# Designing a minibinder against a DUF3806 protein

The target is a DUF3806 domain-containing protein from Acidobacteriaceae, or possibly one domain of it.

Target sequence: MSAKDRLQQQQFGSLDEMMGAFAQEAVRQAAESHGMMLDFSPESVARLDTVLAAEKPGTGSDLEWATRLWGGYFGEVFRHNHPGNWVMAVYPGSDLSMPVIEVSGSQLYPLLKVQRRLTMGPAEDLASFYAKVSAALQARAKAN

Starting binder sequence: MKKKKKLTIEEVEKLIKKYEKIIKETKDPKEKKKARKKLSILTILLIFMKLGIDVTDAKEFLEDFDDDGDDDDLFFAFPD

The predicted pose of the binder on its target:
Amino acid sequence: MSAKDRLQQQQFGSLDEMMGAFAQEAVRQAAESHGMMLDFSPESVARLDTVLAAEKPGTGSDLEWATRLWGGYFGEVFRHNHPGNWVMAVYPGSDLSMPVIEVSGSQLYPLLKVQRRLTMGPAEDLASFYAKVSAALQARAKAN
Amino acid sequence: MKKKKKLTIEEVEKLIKKYEKIIKETKDPKEKKKARKKLSILTILLIFMKLGIDVTDAKEFLEDFDDDGDDDDLFFAFPD
Repeated sequence: MSAKDRLQQQQFGSLDEMMGAFAQEAVRQAAESHGMMLDFSPESVARLDTVLAAEKPGTGSDLEWATRLWGGYFGEVFRHNHPGNWVMAVYPGSDLSMPVIEVSGSQLYPLLKVQRRLTMGPAEDLASFYAKVSAALQARAKAN
Repeated sequence: MKKKKKLTIEEVEKLIKKYEKIIKETKDPKEKKKARKKLSILTILLIFMKLGIDVTDAKEFLEDFDDDGDDDDLFFAFPD
């Protein structure tokens, strides 16, 4: 049974558990397919950018799979380095909801960011986004 | 008691193909960028719909979704 099939069929007790499982599969694939160590550190975001530069999923199910894996991993980097959780959140000004990372009321959209990186190229790099958002989250935590 | 119309997997797949075609054929960089952003959201919806997770049912949102977003449309610091 492929990892895609296993993760499709698996039942999860929480959104954190589900997104964590996608992230763990991303770690496995980075090692096996790209020779990259992804360890949920802030520094691993630059390594993830390198992995995504090599990923060329096209469209359809390959893009969906890449979004699940690498988006799950990117969100987990935030959750490993800030006190946050995955929540279903409504995108502001809409009634569209999707999994996001929430840290003390702040919400960020790692799946959309990974999608932009995969489909729009290196100008949408993850490292710059992580550095900016992580700094903002840290500043808010210190002000409280 | 108004019932919002839910998007189906088939409808999302059709919208994905619509925006893929726009991306391939358009000569307008602004239209291309908007179509890519819509494609990104549709791909995420499809992922979670296929996993059986309840997502939004509002088609009209995609007509009004964002015109010139940057990274600031992916992070929202709400007061607590």

All structures and binding effects described here were inferred by computation, not observed in experiments.

## Helix 2 and the region around helix 4

The first variant carried K50P/D70K. In the binder's helix 2, K50 formed a salt bridge with target E64 and a backbone hydrogen bond to Q8, while the backbone of loop residue D70 bonded to target R116. The predicted effect was strongly negative, and no reliable pose emerged. Proline may have distorted the helix as well as removing the salt bridge, and lysine may have been repelled by R116.

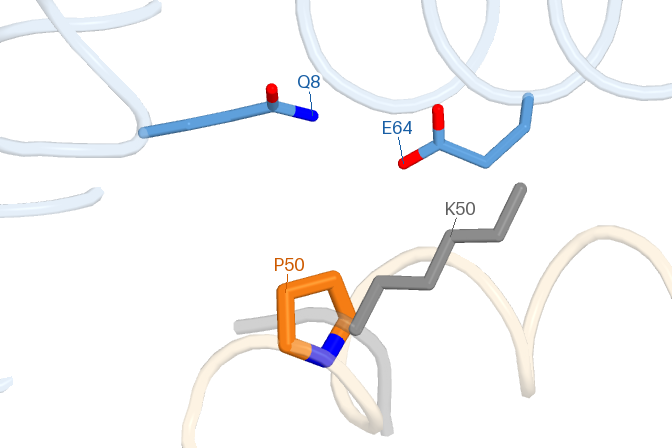
K50P beside target Q8 and E64, with the old side chain in gray, the new one in orange and target residues in blue. These views use one predicted model apiece and draw its polar contacts as dashes; a bond that most other predictions lack is treated as absent in the text.

In A58K/F75Y, loop residue A58 had no stable contact, and F75 in helix 4 lay against target S106, V133, A136 and L137. This variant outperformed the start in silico and became the best design so far. K58 formed a salt bridge with target D95. Y75 occupied a different site, previously held by binder L74, among target L112, K113, R116 and F129. It hydrogen-bonded to R116 and E124 and paired its backbone with Y109. Tyrosine plausibly suited this greasy pocket with a polar rim, although the salt bridge could also explain the gain.

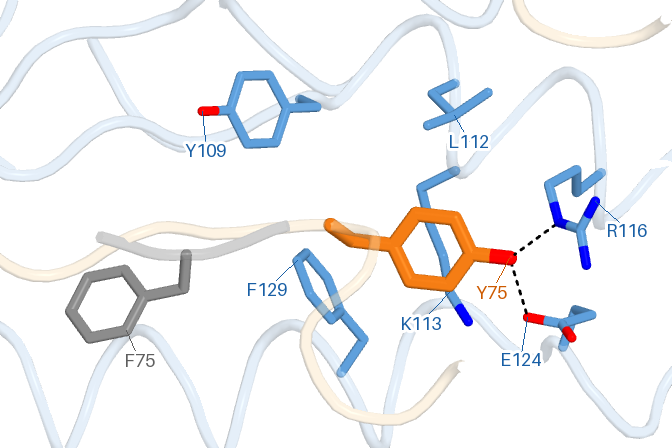
F75Y near target Y109, L112, K113, R116, E124 and F129, with the old binder overlaid on the new pose.

R36H/S40Q/D72Q altered two helix 2 positions and one in helix 4. R36 grazed target R116, T119 and M120, S40 hydrogen-bonded to Q115 and touched R116, and D72 had no lasting partner. The modelled interface deteriorated. H36 only brushed target T119 and Q72 remained unengaged. Q40 bonded to T119, but the pose shifted and Y75 lost its backbone bond to target Y109. The longer side chain at 40 may have displaced the binder.

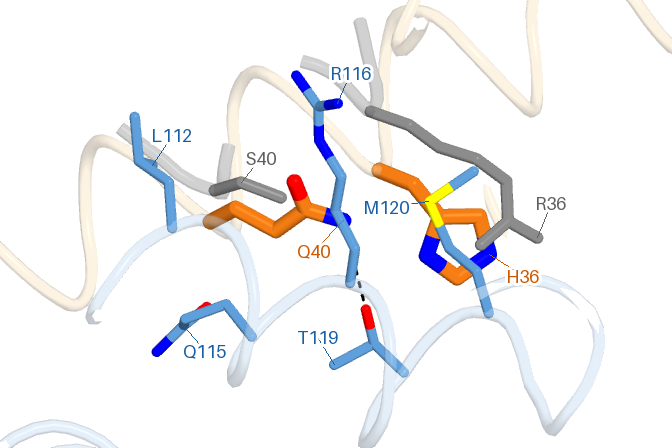
S40Q and R36H facing target Q115, R116, T119 and M120.

Y75L/P79L replaced the pocket tyrosine and a loop proline that rested on target G105, S106 and R140. The variant scored about level with the best design so far and was not kept. L75 filled the pocket without the side-chain hydrogen bonds, while L79 gained a backbone bond to target G105. Either those tyrosine bonds mattered little or gains elsewhere offset their loss.

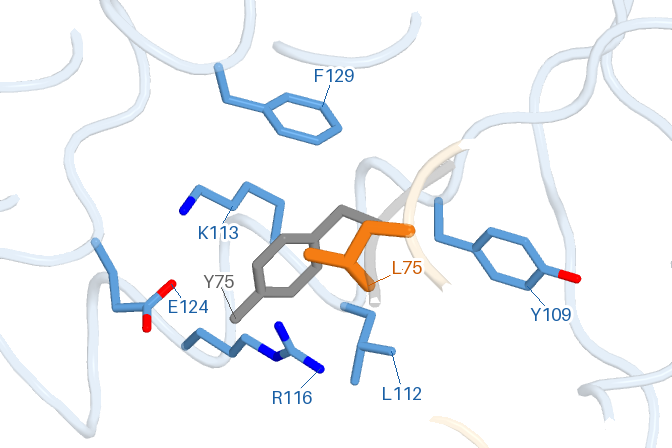
Y75L among target Y109, L112, K113, R116, E124 and F129.

S40A/F78D removed the serine bonded to target Q115 and a loop phenylalanine lying on S106, A136 and R140. It underperformed in silico. A40 still touched Q115, and D78 formed a salt bridge with R140. An exposed ion pair was probably poor compensation for losing both aromatic packing and a hydrogen bond.

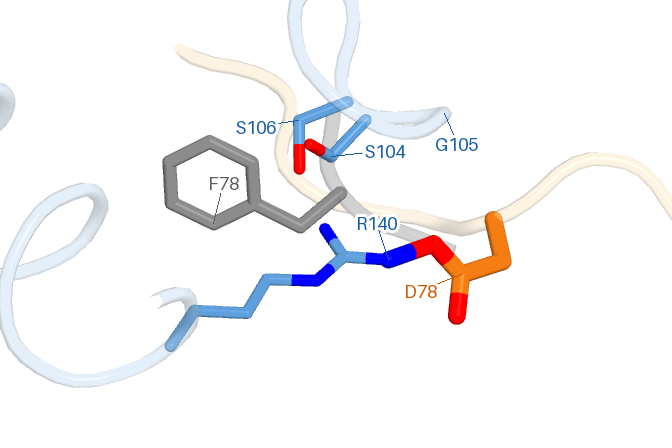
F78D near target S104, G105, S106 and R140, with the old binder overlaid on the new pose.

## The binder's loops

F65M/D67I/F76M changed three loop residues. F65 and D67 made no persistent contact, whereas F76 lay against target F129, K132 and V133. The predicted effect was positive, making this the best design so far. I67 now packed against target Y91, M65 brushed G93 and L96, and M76 lightly touched Q107 to Y109, F129 and V133. Exchanging a charge for a hydrophobic group beside Y91 was a plausible benefit, but no replacement was tested alone.

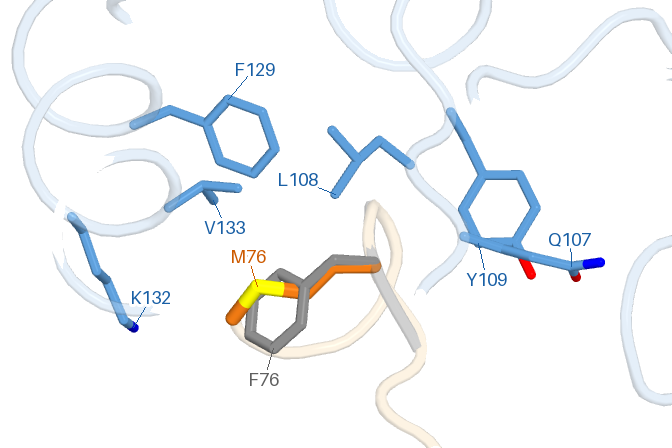
F76M near target Q107, L108, Y109, F129, K132 and V133.

D57H/M76P replaced that lightly engaged methionine and a loop aspartate that grazed target D95. The variant scored below the best design so far. H57 remained marginal, and P76 packed against target L108 and V133. Farther away, binder S40 lost its bond to target Q115 and I41 left L112. Proline may have constrained the loop in a way that disturbed the wider fit.

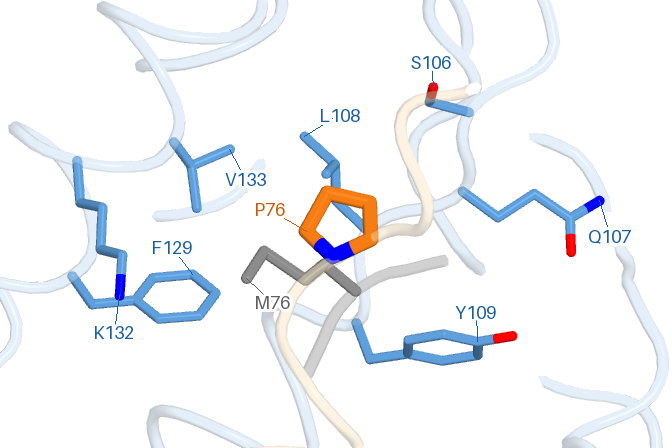
M76P near target Q107, L108, Y109, F129 and V133.

## Hydrophobic contacts along helices 2 and 3

In L51Q/F61D/A77R, L51 of helix 2 had contacted target Q8, F22 and R68, F61 of helix 3 had covered L96, and loop residue A77 had paired its backbone with Q107. The modelled interface deteriorated sharply. R77 preserved that pairing and reached target P92. Q51 bonded to the backbone of target L7 and Q8 but left F22, and D61 sat near the like charge of D95. Lost hydrophobic packing and added repulsion were the likely costs.

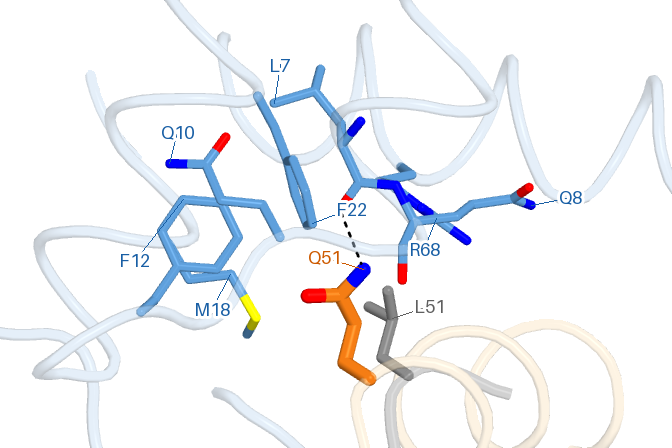
L51Q near target L7, Q8, M18, F22 and R68.

I47Y/Y75Q replaced the pocket tyrosine and a helix 2 isoleucine nestled against target E64, T67 and R68. It underperformed badly in silico, with no dependable pose. Tyrosine may have been too bulky at 47, and glutamine too polar for target L112 and F129.

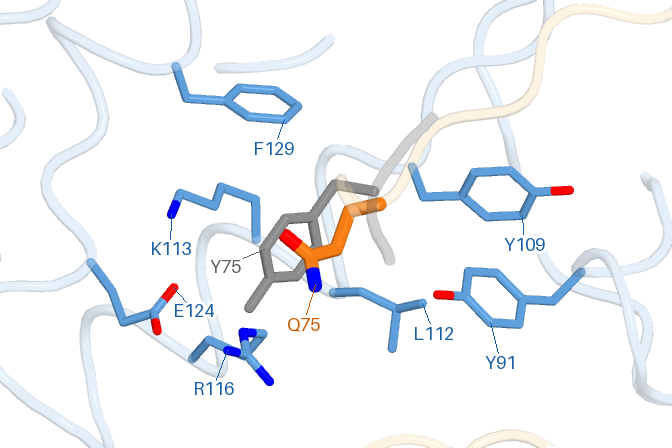
Y75Q with target Y109, L112, K113, R116, E124 and F129.

F48M/D71M paired a helix 2 phenylalanine, seated among target M18, M19, P99 and L111, with a helix 4 aspartate lacking a regular partner. The predicted effect was severely negative, and the binder could not be placed with confidence. Since D71 contributed little contact, the loss of a broad, rigid ring at 48 was the likelier cause.

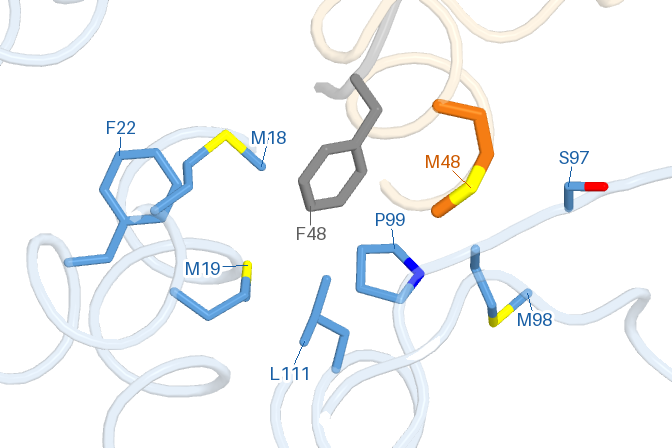
F48M with target M18, M19, F22, P99 and L111.

Both replacements in I41V/L46F lay in helix 2, where I41 touched target Y91, M98 and L112, and L46 touched E64. The variant scored far below the best design so far. V41 contacted only target L96, F46 stayed on E64, and binder S40 lost its bond to Q115. Valine may have been too short to bridge the three original partners, though the larger ring at 46 could also have disturbed the helix.

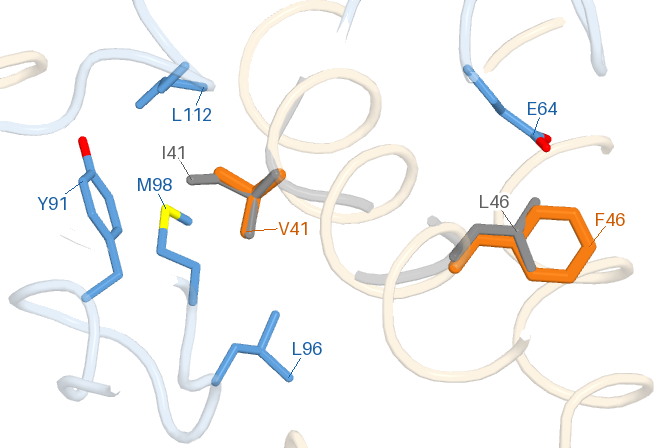
I41V and L46F near target E64, Y91, L96, M98 and L112.

## The D95 loop and the surface around R116

D57T/Y75L revisited the aspartate skimming target D95 and the tyrosine bonded to R116 and E124. The modelled interface deteriorated. T57 reached target L96, and L75 retained most pocket contacts but neither side-chain bond. Binder S40 also lost its bond to target Q115. Because leucine had been tolerated alongside P79L, its effect seemed to depend on the surrounding sequence, or T57 carried the cost.

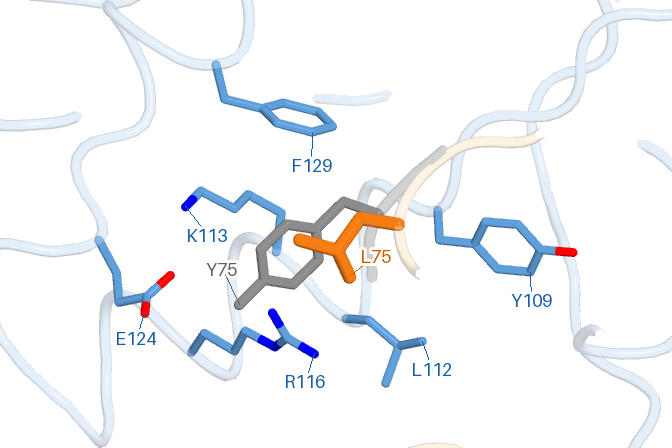
Y75L beside target Y109, L112, K113, R116, E124 and F129.

R36Q/K58V removed two positive charges: R36 leaned on target M120, and K58 paired with D95. It underperformed in silico. Q36 kept the M120 contact, whereas V58 scarcely reached D95. The missing salt bridge was the simplest explanation, consistent with the earlier gain when K58 arrived.

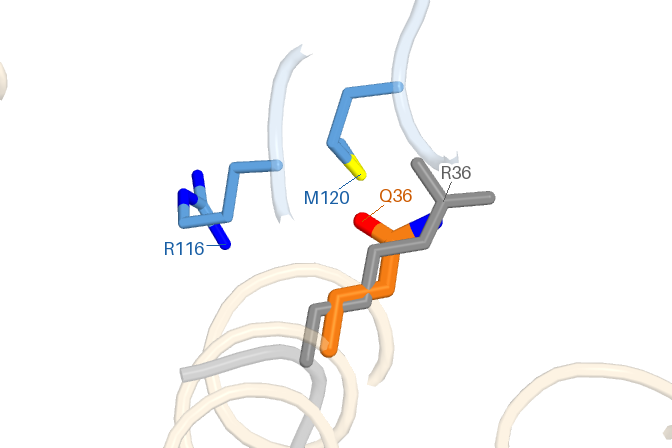
R36Q beside target R116 and M120.

D57N/L74F/Y75F changed the same marginal aspartate, the pocket tyrosine and its helix 4 neighbor L74, which touched target L112 and R116 and bonded through its backbone to Y91. The predicted effect was roughly neutral, and the variant was not retained. N57 gained a backbone bond to target D95, F74 packed against Y91 and L112, and F75 stayed in the pocket. The tyrosine hydroxyl thus appeared dispensable here, perhaps because new contacts compensated.

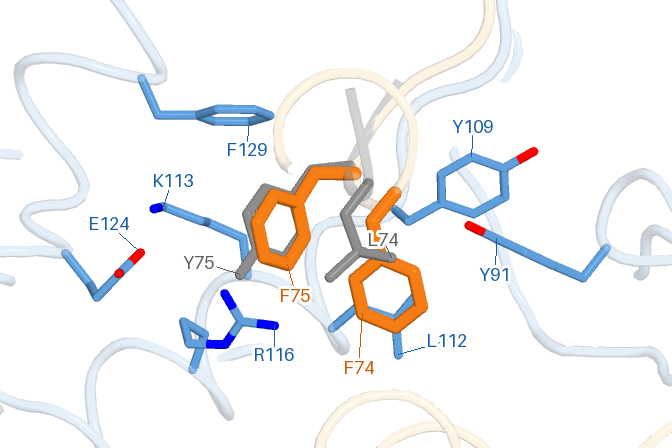
Y75F and L74F near target Y91, Y109, L112, R116, E124 and F129.

## The M18 and F129 pockets and their neighbors

F48I/F61E replaced the rings facing the target's M18 pocket and L96. The variant scored far below the best design so far and yielded no trustworthy pose. Isoleucine, like methionine, may have underfilled the pocket, while glutamate repeated the introduction of negative charge near target D95.

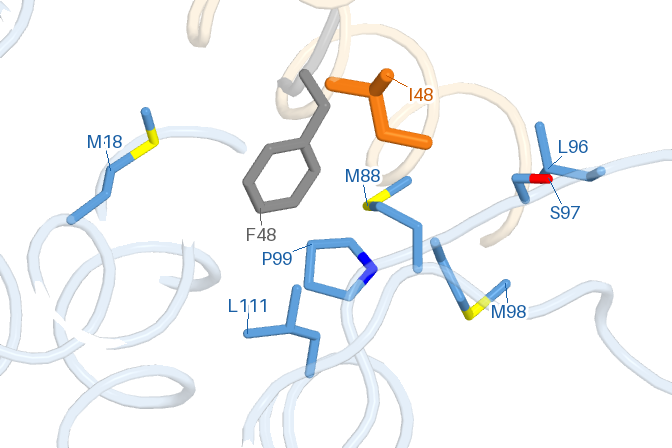
F48I with target M18, M88, M98, P99 and L111.

In K37Q/T43L/Y75W, the helix 2 residues K37 and T43 had respectively grazed target R116 and contacted L63, E64 and Q115, while Y75 had filled the F129 pocket. The predicted effect was strongly negative. Q37 brushed target M120, and L43 lost E64. W75 moved out to target L108, V133 and A136, giving up the backbone bond to Y109. Tryptophan was probably too large for the tyrosine's site.

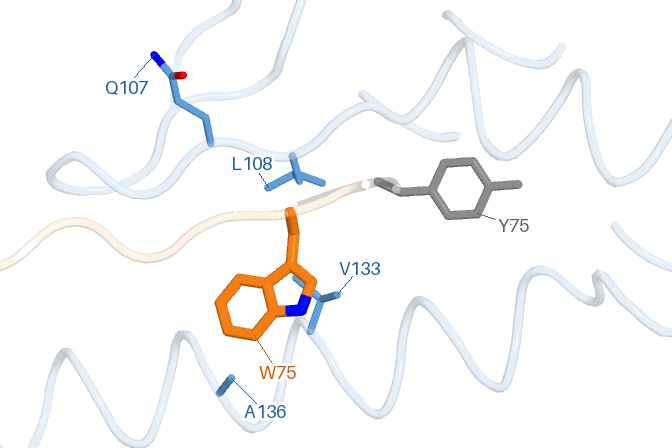
Y75W near target Q107, L108, V133 and A136, with the old binder overlaid on the new pose.

L39Y/F48W enlarged two helix 2 residues. L39 had no consistent contact, and F48 lay among target M18, M19, P99 and L111. The modelled interface improved, and this became the best design so far. Y39 reached target L63, while W48 kept all the phenylalanine's partners and added W86. Binder T43 also gained a hydrogen bond to target Q115. Fuller occupation of the pocket would fit the poor results with methionine and isoleucine, although Y39 may have shared the credit.

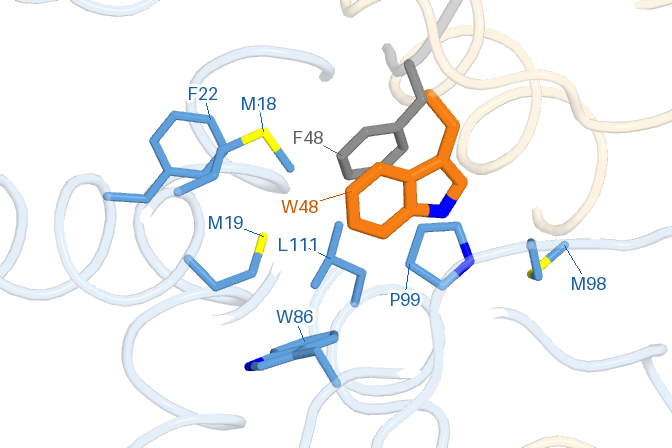
F48W among target M18, M19, F22, W86, P99 and L111.

L45F/Y75F replaced a helix 2 leucine resting on target L96 and removed the hydroxyl from the pocket tyrosine. It underperformed heavily in silico, leaving the pose uncertain. As F75 had been tolerated in another combination, crowding at 45 was the stronger suspect, though the two effects were not separated.

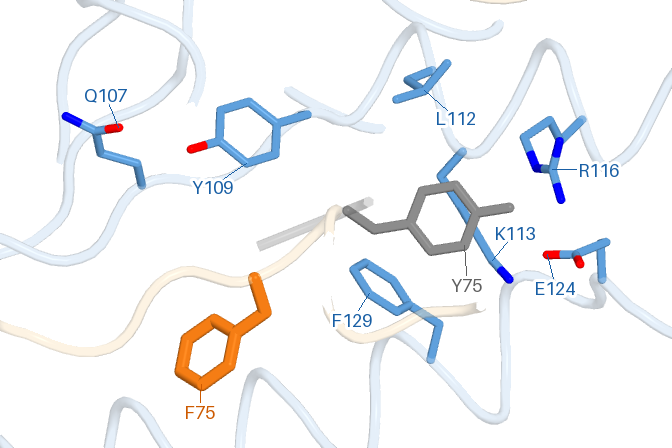
Y75F near target Q107, Y109, L112, K113, R116, E124 and F129.

## What the target favors

The best design overall carried L39Y/F48W/A58K/F65M/D67I/F75Y/F76M. It scored far above the start, with a confidently predicted interface.

Final binder sequence: MKKKKKLTIEEVEKLIKKYEKIIKETKDPKEKKKARKKYSILTILLIWMKLGIDVTDKKEFLEDMDIDGDDDDLYMAFPD

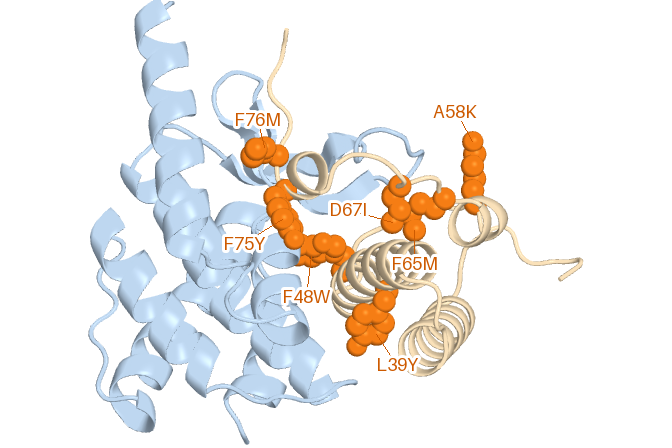
The final complex, with the target in pale blue, the binder in pale orange and side chains that differ from the start as orange spheres.

The predictions favor two anchors. Binder position 48 suits a large aromatic side chain, with tryptophan reaching target M18, M19, W86, P99 and L111. Position 75 suits tyrosine, packed against target L112 and F129 and bonded to R116 and E124. Leucine and phenylalanine were tolerated there only in some combinations.

Along helix 2, the models favor aliphatic residues of the original size at 41 and 44 to 47, and leucine at 51 against target F22. They also favor small polar residues at 40 and 43 for target Q115, and lysines at 50 and 58 for E64 and D95. Aromatic residues at 39, 61 and 78 cover target L63, the S94 to L96 loop and the A136/R140 surface, while backbone bonds from 74, 75 and 77 secure the binder to target Y91, Y109 and Q107.

The predictions argue against proline at 50 or 76, acidic residues at 61 or 78, nonaromatic residues at 48, glutamine or tryptophan at 75, and extra bulk at 45 to 47. Because every variant combined replacements, these preferences remain inferences about the individual positions.